Fitting a minibinder to a STAS/SEC14 domain-containing protein

The chemical problem at this site is how to cover a broad, largely hydrophobic surface that is interrupted by polar groups. Aromatic and aliphatic side chains from the target's helices and loops surround a floor of strands, with histidines, charged residues and backbone amides among them. Covering nonpolar surface frees water, but any polar group buried along with it needs a new partner.

The target, possibly one domain of a larger protein, has this sequence: MITHKILTDEAVVVVIPNGPLTETDFVQLTADVDAWLATHQSLNGLLIYTKTFPGWEDFDGLLEHIKFVKDHHQKIGKVALVSDSKLATIAPRLAKHFIEAQIKTFGYDHYGSALAWLDS

The starting design is a 91-residue helical minibinder: QKSDEKYIALAFQYVASSDDLIAEFDEYFNEFNEEEAKRFKKLLEKSLKKILKANGIKKDSKRYKRTMKKFYKFMNSFKFKDLFRILAFIV

The two are predicted to dock like this:
Amino acid sequence: MITHKILTDEAVVVVIPNGPLTETDFVQLTADVDAWLATHQSLNGLLIYTKTFPGWEDFDGLLEHIKFVKDHHQKIGKVALVSDSKLATIAPRLAKHFIEAQIKTFGYDHYGSALAWLDS
Amino acid sequence: QKSDEKYIALAFQYVASSDDLIAEFDEYFNEFNEEEAKRFKKLLEKSLKKILKANGIKKDSKRYKRTMKKFYKFMNSFKFKDLFRILAFIV
């Protein structure tokens, strides 16, 4: 379950998980991101705001998450991981090898710093 | 059939949230090449087997064999770069 919104002035998508991730969550996120890209070419940033990793409700959620990343990782300039998740500690190192986006991790209490970094 | 597939998603979650597995990841995963992808797939396989055991699913059962067959089919469908990309976006 996720809530997402696009900050139009910043060209940033804010993603807020509220529970285990589902196929519908990513289908809806993809629809909104693709609508934005149809008129704007790229996103400046993606902000993922979650205290801990929520997991997936089922396998279809995992598959659609994989598809979202595969289809969009080249179209997003920056990713801010605003989380206390331990996996977030290794994400920037992984990204250097496979993702053109800059990825930076912020503690959960540092949402404002993350948004400022995405806007820079 | 979909209920069996949920254990595959849980294996990914277990690896993603395990301090011991993250430490092994930090120590042994430097180049993120195809050999390291094989090592990561083995970590996922080991985690899936633990999850099936914890859920009372015996090694000799049809459910265990079916779940493992789906897991291997799924893992063989990935290019190693896509596998590592997912980890970079998991929070």

All structures and effects on binding here are computed from predicted complexes, and none is measured. Each trial makes substitutions in the parent sequence, meaning the best design up to that point, and is compared with it.

Trial 1. If the binder is edited by Glu31Arg+Ile86Val, it is predicted to bind about as strongly as before. In a binder loop, Glu31 only grazes the target's His97, and arginine finds no lasting partner. In the binder's fifth helix, Val86 lies against the target's His65 and Ile66 just as isoleucine does, so the missing methylene seems to matter little. The parent sequence is unchanged.

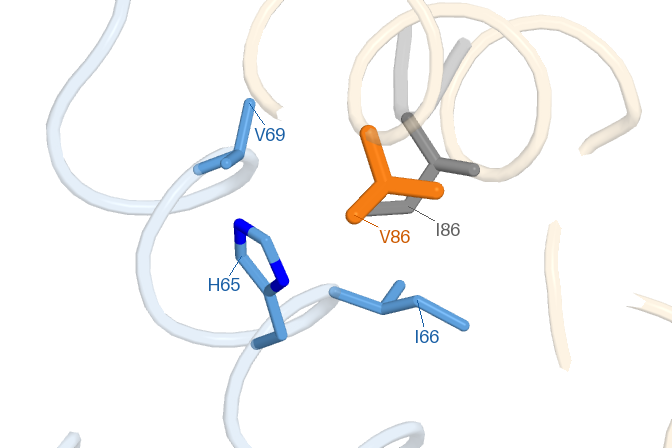
Ile86Val beside the target's His65, Ile66 and Val69, with the old side chain in gray, the new one in orange and target residues in blue. These views use one predicted model apiece and draw its polar contacts as dashes; only those that persist from model to model count as bonds in the text.

Trial 2. Introduce Ile90Gln and the prediction is an improvement in binding. Ile90, in the binder's C-terminal tail, rests against the target's Phe53, Trp56 and Leu87. Glutamine gives up Trp56, keeps the others, reaches the target's Ala88 and hydrogen bonds to the backbone of its Leu87. The binder's Val91 also gains contact with the target's Val15 and Phe26, plus a backbone hydrogen bond to His65. A side chain with a nonpolar stem and a polar tip plausibly anchors the tail better here. Ile90Gln is carried forward.

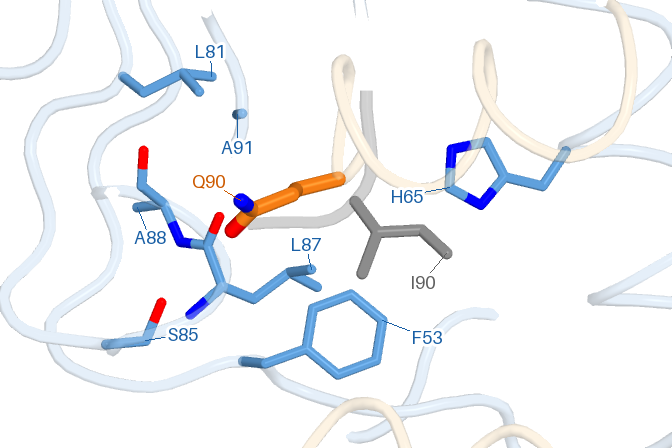
Ile90Gln among the target's Phe53, Ser85, Leu87 and Ala88.

Trial 3. Taken as a pair, Arg85Trp+Ala88Leu appears to disfavor binding in the model. Both sit in the binder's fifth helix. Arg85 hydrogen bonds to the target's His73 and the backbone of Phe98, whereas tryptophan lies along Val69, Lys70, His73 and Ile99 and makes neither bond. Leu88 trades the target's Leu94 for Ala91 and Ile99, and the binder's Ile86 and Phe89 each lose some contact. The added bulk may unseat the helix, though neither substitution can be singled out. Both are dropped.

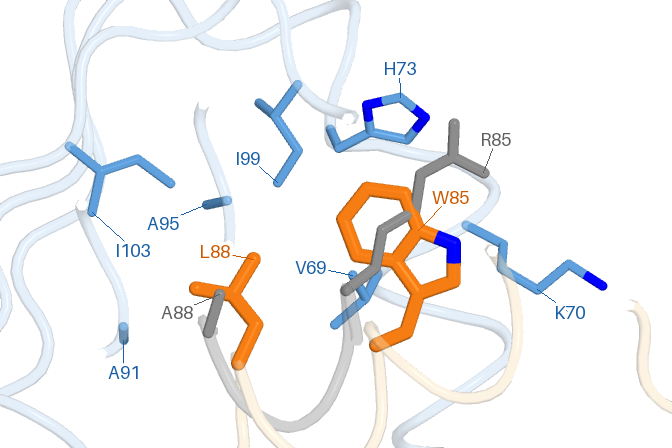
Arg85Trp+Ala88Leu with the target's Val69, Lys70, His73, Ala91, Ala95 and Ile99.

Trial 4, Lys81Asp+Asp82Gln: probably a far worse binder, according to the prediction. Early in the binder's fifth helix, Lys81 rests on the target's Phe98 and Asp82 brushes Lys70. The variant cannot be placed reliably on the target, so its contacts are unknown. Aspartate lacks the long stem that lysine can lay on a ring, and glutamine removes a charge complementary to Lys70; either might contribute. The parent sequence stands.

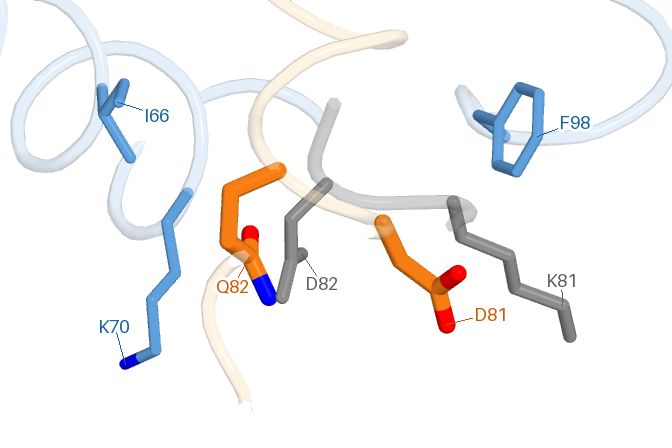
Lys81Asp+Asp82Gln near the target's Ile66, Lys70 and Phe98.

Trial 5. With Arg85Val, the binder is expected to hold the target less strongly. Valine touches only the target's Val69, giving up arginine's hydrogen bonds and its contact with His73 and Ile99. A new salt bridge from the binder's Asp82 to the target's Lys70 does not make up the difference. Valine is probably too short to span this gap, and its beta branch is also a poor fit for a helix. It is not kept.

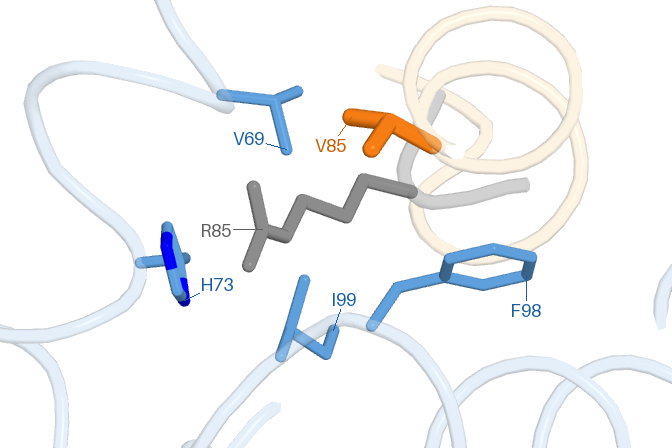
Arg85Val facing the target's Val69, His73, Phe98 and Ile99.

Trial 6. Introduce Gln13Asn+Ile86Thr and the result is a large improvement in predicted binding. In the binder's first helix, Asn13 keeps glutamine's contact with the target's Gly55 and Trp56 and adds a hydrogen bond to the Trp56 backbone. The shorter side chain seems to put its amide at the right distance from that loop. Thr86 stays against the target's His65 and Ile66 but lets go of Val69. The new bond is an attractive explanation, although the two effects are not separated. Both substitutions enter the parent sequence.

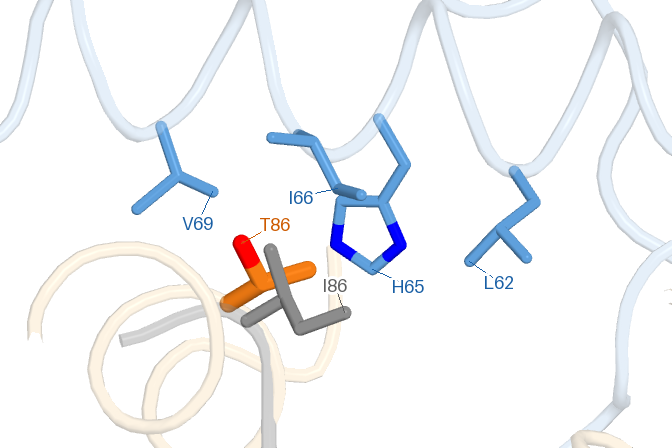
Ile86Thr beside the target's Leu62, His65, Ile66 and Val69.

Trial 7. As a set, Asp19Ser+Phe74Gln+Phe78Lys+Arg85Gln appears to disfavor predicted binding severely. In the parent sequence, Asp19 of the second helix hydrogen bonds to the backbone of the target's Lys86. Phe74 of the fourth helix covers the target's Phe59, Leu62, Leu63 and Ile66, Phe78 skims Ile66, and Arg85 bonds to His73 and Phe98. No trustworthy complex emerges for the variant. Putting polar groups over that hydrophobic patch is a likely cost, but several regions change at once. The set is discarded.

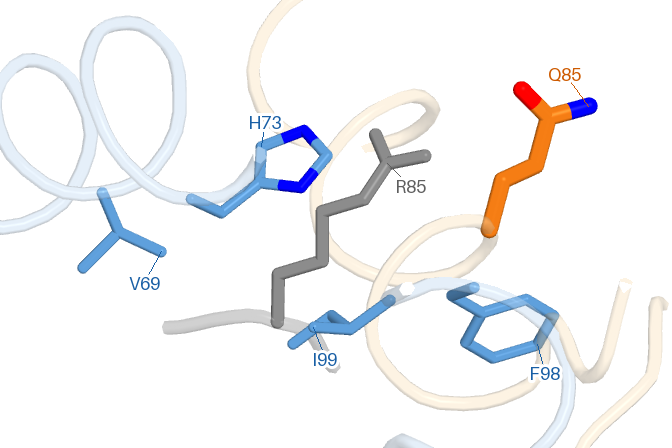
Arg85Gln, with the variant overlaid on the parent pose, near the target's Val69, His73, Phe98 and Ile99.

Trial 8, Ala9Ser+Ala16His+Asp19Pro+Phe80Asn: modelled as a far worse binder. In the binder's first helix, Ser9 keeps alanine's contact with the target's Asp58 and Phe59, and His16 adds the target's Leu87 to Phe53 and Trp56. Pro19, however, loses aspartate's hold on the target's Lys86, and Asn80 leaves the target's Phe98, which phenylalanine had touched. These losses may explain the decline, as may histidine's bulk or a proline disturbing the second helix. None is retained.

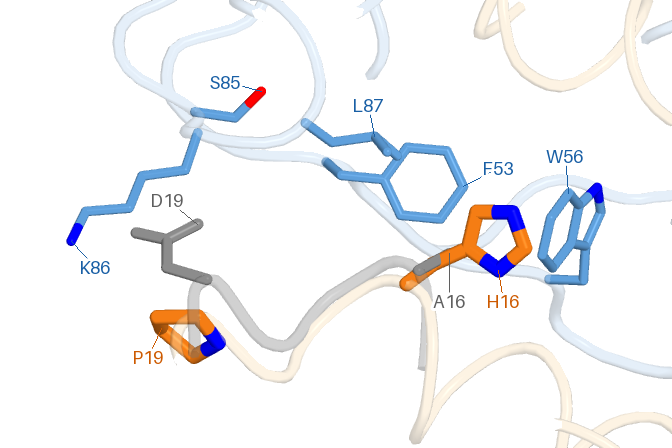
Ala16His+Asp19Pro with the target's Phe53, Trp56, Lys86 and Leu87.

Trial 9. If the binder is edited by Phe12His+Ala16Ile+Phe25Tyr+Phe74Glu, it is predicted to bind far less strongly. The parent sequence sets Phe12 against the target's Trp56 and Leu62, Ala16 against Phe53 and Trp56, and Phe25 lightly against Ile90 and Leu94. The variant's placement is too uncertain to interpret. Glutamate at binder position 74 would bring a charge onto the target's Phe59 patch, while histidine and isoleucine could spoil the fit around Trp56. The parent sequence remains.

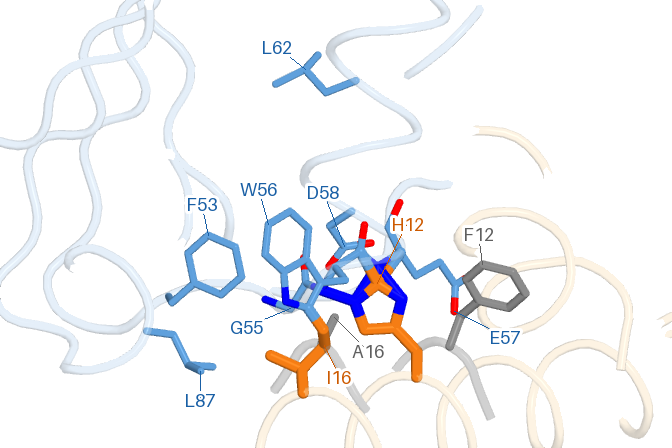
Phe12His+Ala16Ile around the target's Phe53, Gly55, Trp56 and Leu62.

Trial 10. Introduce Glu5Leu+Glu27Asp+Arg85Leu+Phe89Ile and the model shows no real shift in binding. Binder position 5 touches the target's Phe59 either way, and position 27 stays out of the interface. Leu85 exchanges arginine's hydrogen bonds for nonpolar contact with the target's Val69, Ala95, Phe98 and Ile99. The binder's Phe89 sits among the target's Leu46, Val69, His73, Val79, Ile99 and Ile103, a pocket that isoleucine fills only loosely. A gain at 85 could be masking a loss at 89, but that is conjecture. Nothing is carried forward.

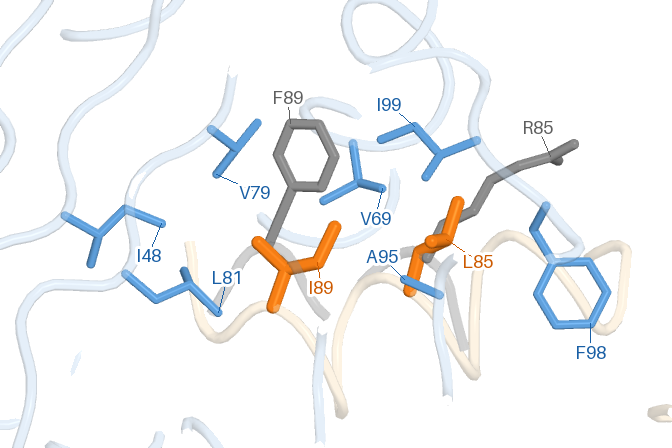
Arg85Leu+Phe89Ile among the target's Ile48, Val69, Val79, Leu81, Ala95, Phe98 and Ile99.

Trial 11. Taken together, Tyr14Glu+Phe25Leu+Phe84Ile+Arg85Leu appears to favor binding in the prediction. Binder position 14 has no persistent target contact before or after. Leu25, like phenylalanine, only skirts the target helix bearing Ile90 and Leu94, and Ile84 preserves contact with Leu94 and Phe98. Leu85 lies against the target's His73, Ala95, Phe98 and Ile99, this time with the binder's Phe89 intact. Arginine's hydrogen bonds therefore seem dispensable when the replacement fits, as leucine may do better than short valine or bulky tryptophan. The credit belongs to the set, which joins the parent sequence.

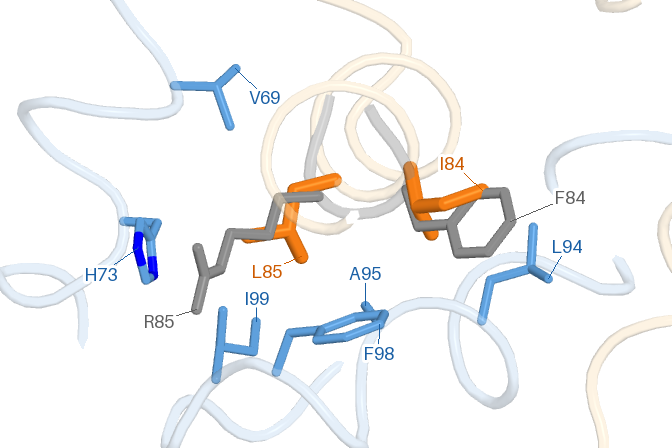
Phe84Ile+Arg85Leu against the target's His73, Leu94, Ala95, Phe98 and Ile99.

Trial 12, Phe32Lys+Gln90His: probably a neutral change in predicted binding. Lysine abandons the contacts that the binder's loop residue Phe32 makes with the target's Leu94, His97 and Phe98. Gln90 by now hydrogen bonds to the target's Ser85, and histidine keeps that bond and the same neighbors while adding Leu81. Either the loop contact is expendable or the histidine offsets its loss. The parent sequence is unchanged.

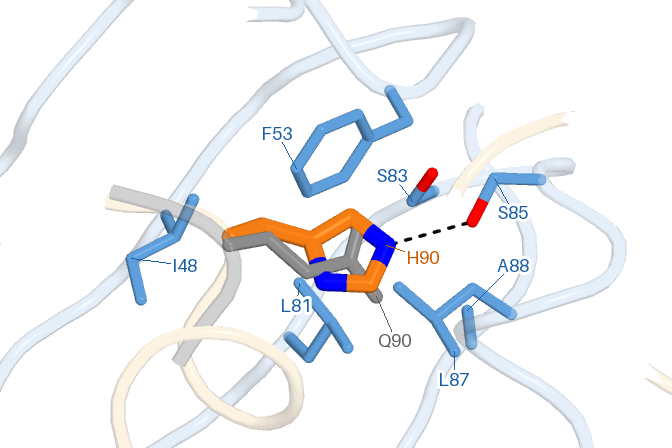
Gln90His among the target's Phe53, Leu81, Ser85, Leu87 and Ala88.

Trial 13. With Leu87Gln, the binder is expected to bind far less strongly. The binder's Leu87, in its fifth helix, makes only light contact with the target's Trp56 and Leu87, yet the variant has no dependable bound arrangement. The contacts alone do not explain so large an effect. An amide may go unpaired in these nonpolar surroundings, or the leucine may support the binder's own fold. Leucine stays.

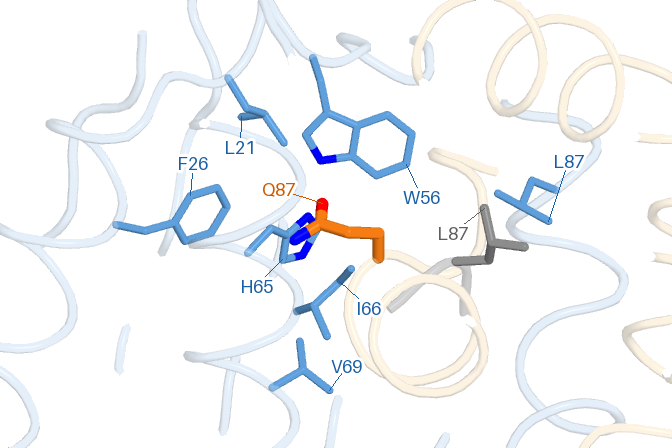
Leu87Gln, with the variant overlaid on the parent pose, near the target's Leu21, Phe26, Trp56, His65 and Leu87.

Trial 14. Introduce Phe78Val+Thr86Ile and computed binding stays about level. In a binder loop, Phe78 covers the target's Leu63 and Ile66, while valine merely brushes Ile66. Ile86 adds the target's Trp56 and Leu62 to threonine's His65 and Ile66, so a loss and a gain may cancel. Restoring isoleucine without an evident penalty also hints that Asn13 drove the gain in trial 6, though Val78 clouds the comparison. Neither substitution is adopted.

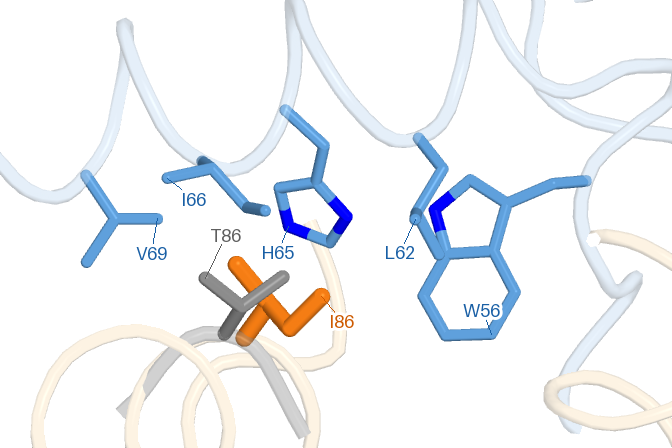
Thr86Ile beside the target's Trp56, Leu62, His65 and Ile66.

Trial 15. As a pair, Phe74Val+Ala88Leu appears to disfavor modelled binding. The binder's Val74 keeps the target's Phe59 but no longer reaches Leu63 or Ile66. Leu88 spreads from the target's Ala91 onto Leu87, Leu94 and Ala95, while the binder's Ile84 loses Leu94 and its Phe89 loses Leu46. That last loss also accompanies Ala88Leu in trial 3, suggesting that leucine props the helix away from the pocket, though it is never tested alone. The pair is dropped.

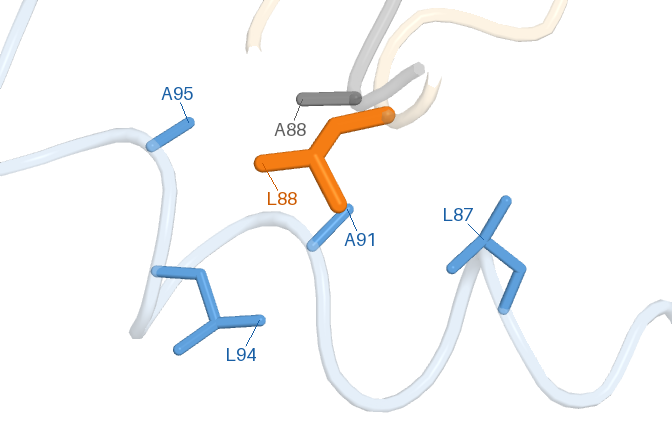
Ala88Leu facing the target's Leu87, Ala91, Leu94 and Ala95.

Trial 16, Glu5Leu: probably neutral for binding, as computed. Near the start of the binder's first helix, both side chains lean on the target's Phe59. Glutamate's methylenes may already supply what this peripheral contact needs, and removing a negative charge near the target's Asp60 brings no evident benefit. The parent sequence keeps Glu5.

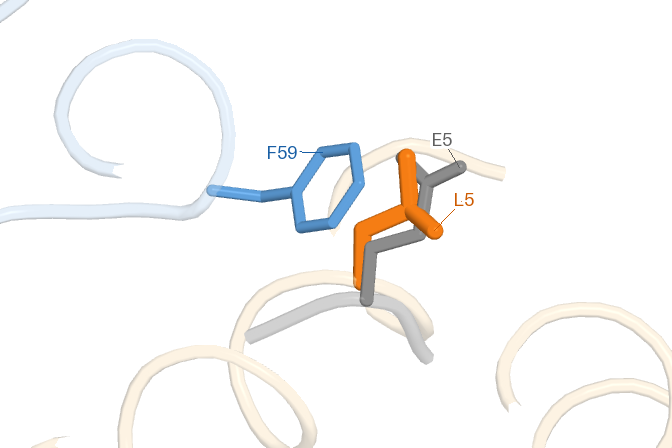
Glu5Leu next to the target's Phe59.

Trial 17. If the binder is edited by Asp26Glu+Phe32Arg+Phe74Trp+Asp82Ala, predicted binding falls steeply. In the parent sequence, Asp26 of the second helix holds the target's Arg93 through a salt bridge and a backbone hydrogen bond, and Asp82 touches Lys70. The binder's Phe32 and Phe74 cover the target's Phe98 and Phe59 patches, respectively. The model cannot settle the variant on the target. Since lysine is tolerated at binder position 32 in trial 12, suspicion leans toward the altered acids or an oversized tryptophan. None is kept.

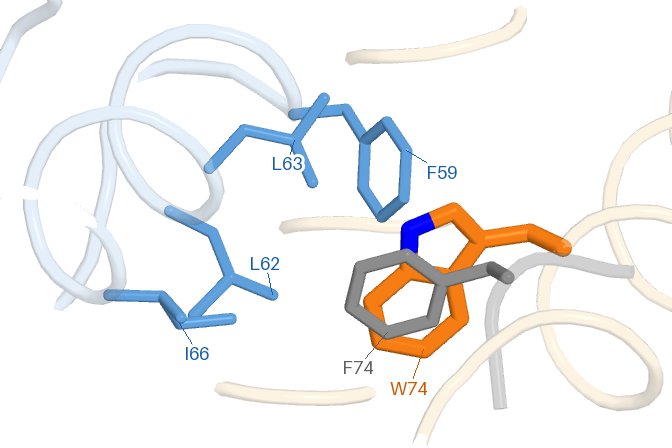
Phe74Trp near the target's Phe59, Leu62, Leu63 and Ile66.

Trial 18. Introduce Leu25Lys+Val91Phe and a large decline in binding is predicted. The binder's terminal Val91 sits on the target's Val15, Pro17 and Ile48, with a backbone hydrogen bond to His65. Phenylalanine reaches further, to Ile2, Leu21, Phe26, Leu29 and Phe68, but loses that bond. Lys25 gives up leucine's light contacts, and the binder's Asp26 and Phe29 lose their backbone bonds to the target's Arg93. Wider contact at the tail apparently cannot pay for these losses, and the ring may itself crowd the pocket. The parent sequence stands.

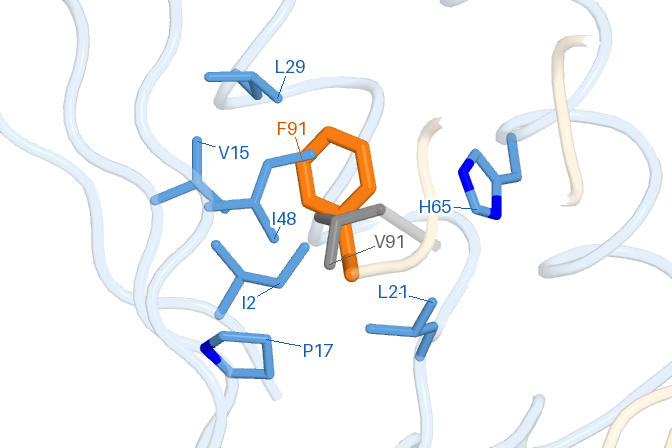
Val91Phe among the target's Ile2, Val15, Pro17, Leu21, Leu29, Ile48 and His65.

Trial 19. Taken together, Phe74Met+Ile84Pro appears to disfavor binding strongly in the model. The binder's Phe74 lies on the target's Phe59, Leu63 and Ile66, and its Ile84 on Leu94 and Phe98. The variant yields no credible complex. Proline has no backbone NH and probably distorts the fifth helix, which carries much of the interface, so little can be concluded about methionine. Both are dropped.

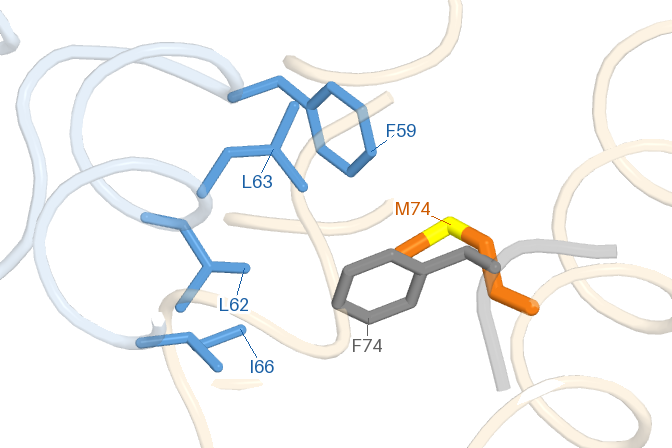
Phe74Met, with the variant overlaid on the parent pose, near the target's Phe59, Leu62, Leu63 and Ile66.

The best design overall comes from trial 11 and carries Gln13Asn+Tyr14Glu+Phe25Leu+Phe84Ile+Arg85Leu+Ile86Thr+Ile90Gln. Its interface is modelled with confidence, and it is predicted to bind far better than the starting design.

Its sequence is: QKSDEKYIALAFNEVASSDDLIAELDEYFNEFNEEEAKRFKKLLEKSLKKILKANGIKKDSKRYKRTMKKFYKFMNSFKFKDLILTLAFQV

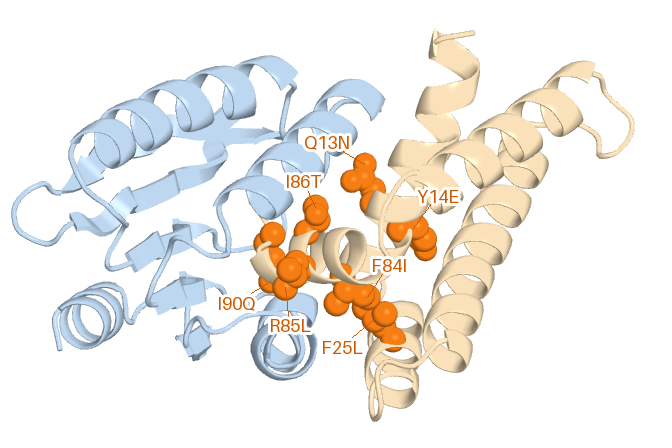
The whole final complex, with the target in pale blue, the binder in pale orange and side chains that differ from the start as orange spheres.

For this target, the predictions favor a binder whose fifth helix and tail lie snugly in the hydrophobic site. On the binder, that means a medium nonpolar side chain at 84, leucine at 85 and 87, alanine at 88, phenylalanine at 89 for the pocket lined by the target's Leu46 and Val79, and a compact valine at 91. Phenylalanine at binder position 74 suits the target's Phe59, Leu63 and Ile66, as Phe12 and Ala16 suit the surface around its Trp56. Apart from Leu87, these preferences rest largely on combined substitutions and modelled contacts.

The predictions also favor polar groups that have a defined partner: the binder's Gln90, or possibly histidine, near the target's Ser85 and Leu87 backbone, Asn13 at the Trp56 backbone, and Asp19 and Asp26 opposite Lys86 and Arg93. Binder positions 5, 27, 31 and 86 look tolerant of the changes tried. The computed results argue against valine at 85 and glutamine at 87 and, less directly, against replacing Phe74, altering the Lys81 and Asp82 pair, enlarging 88 or 91, and putting proline into an interface helix.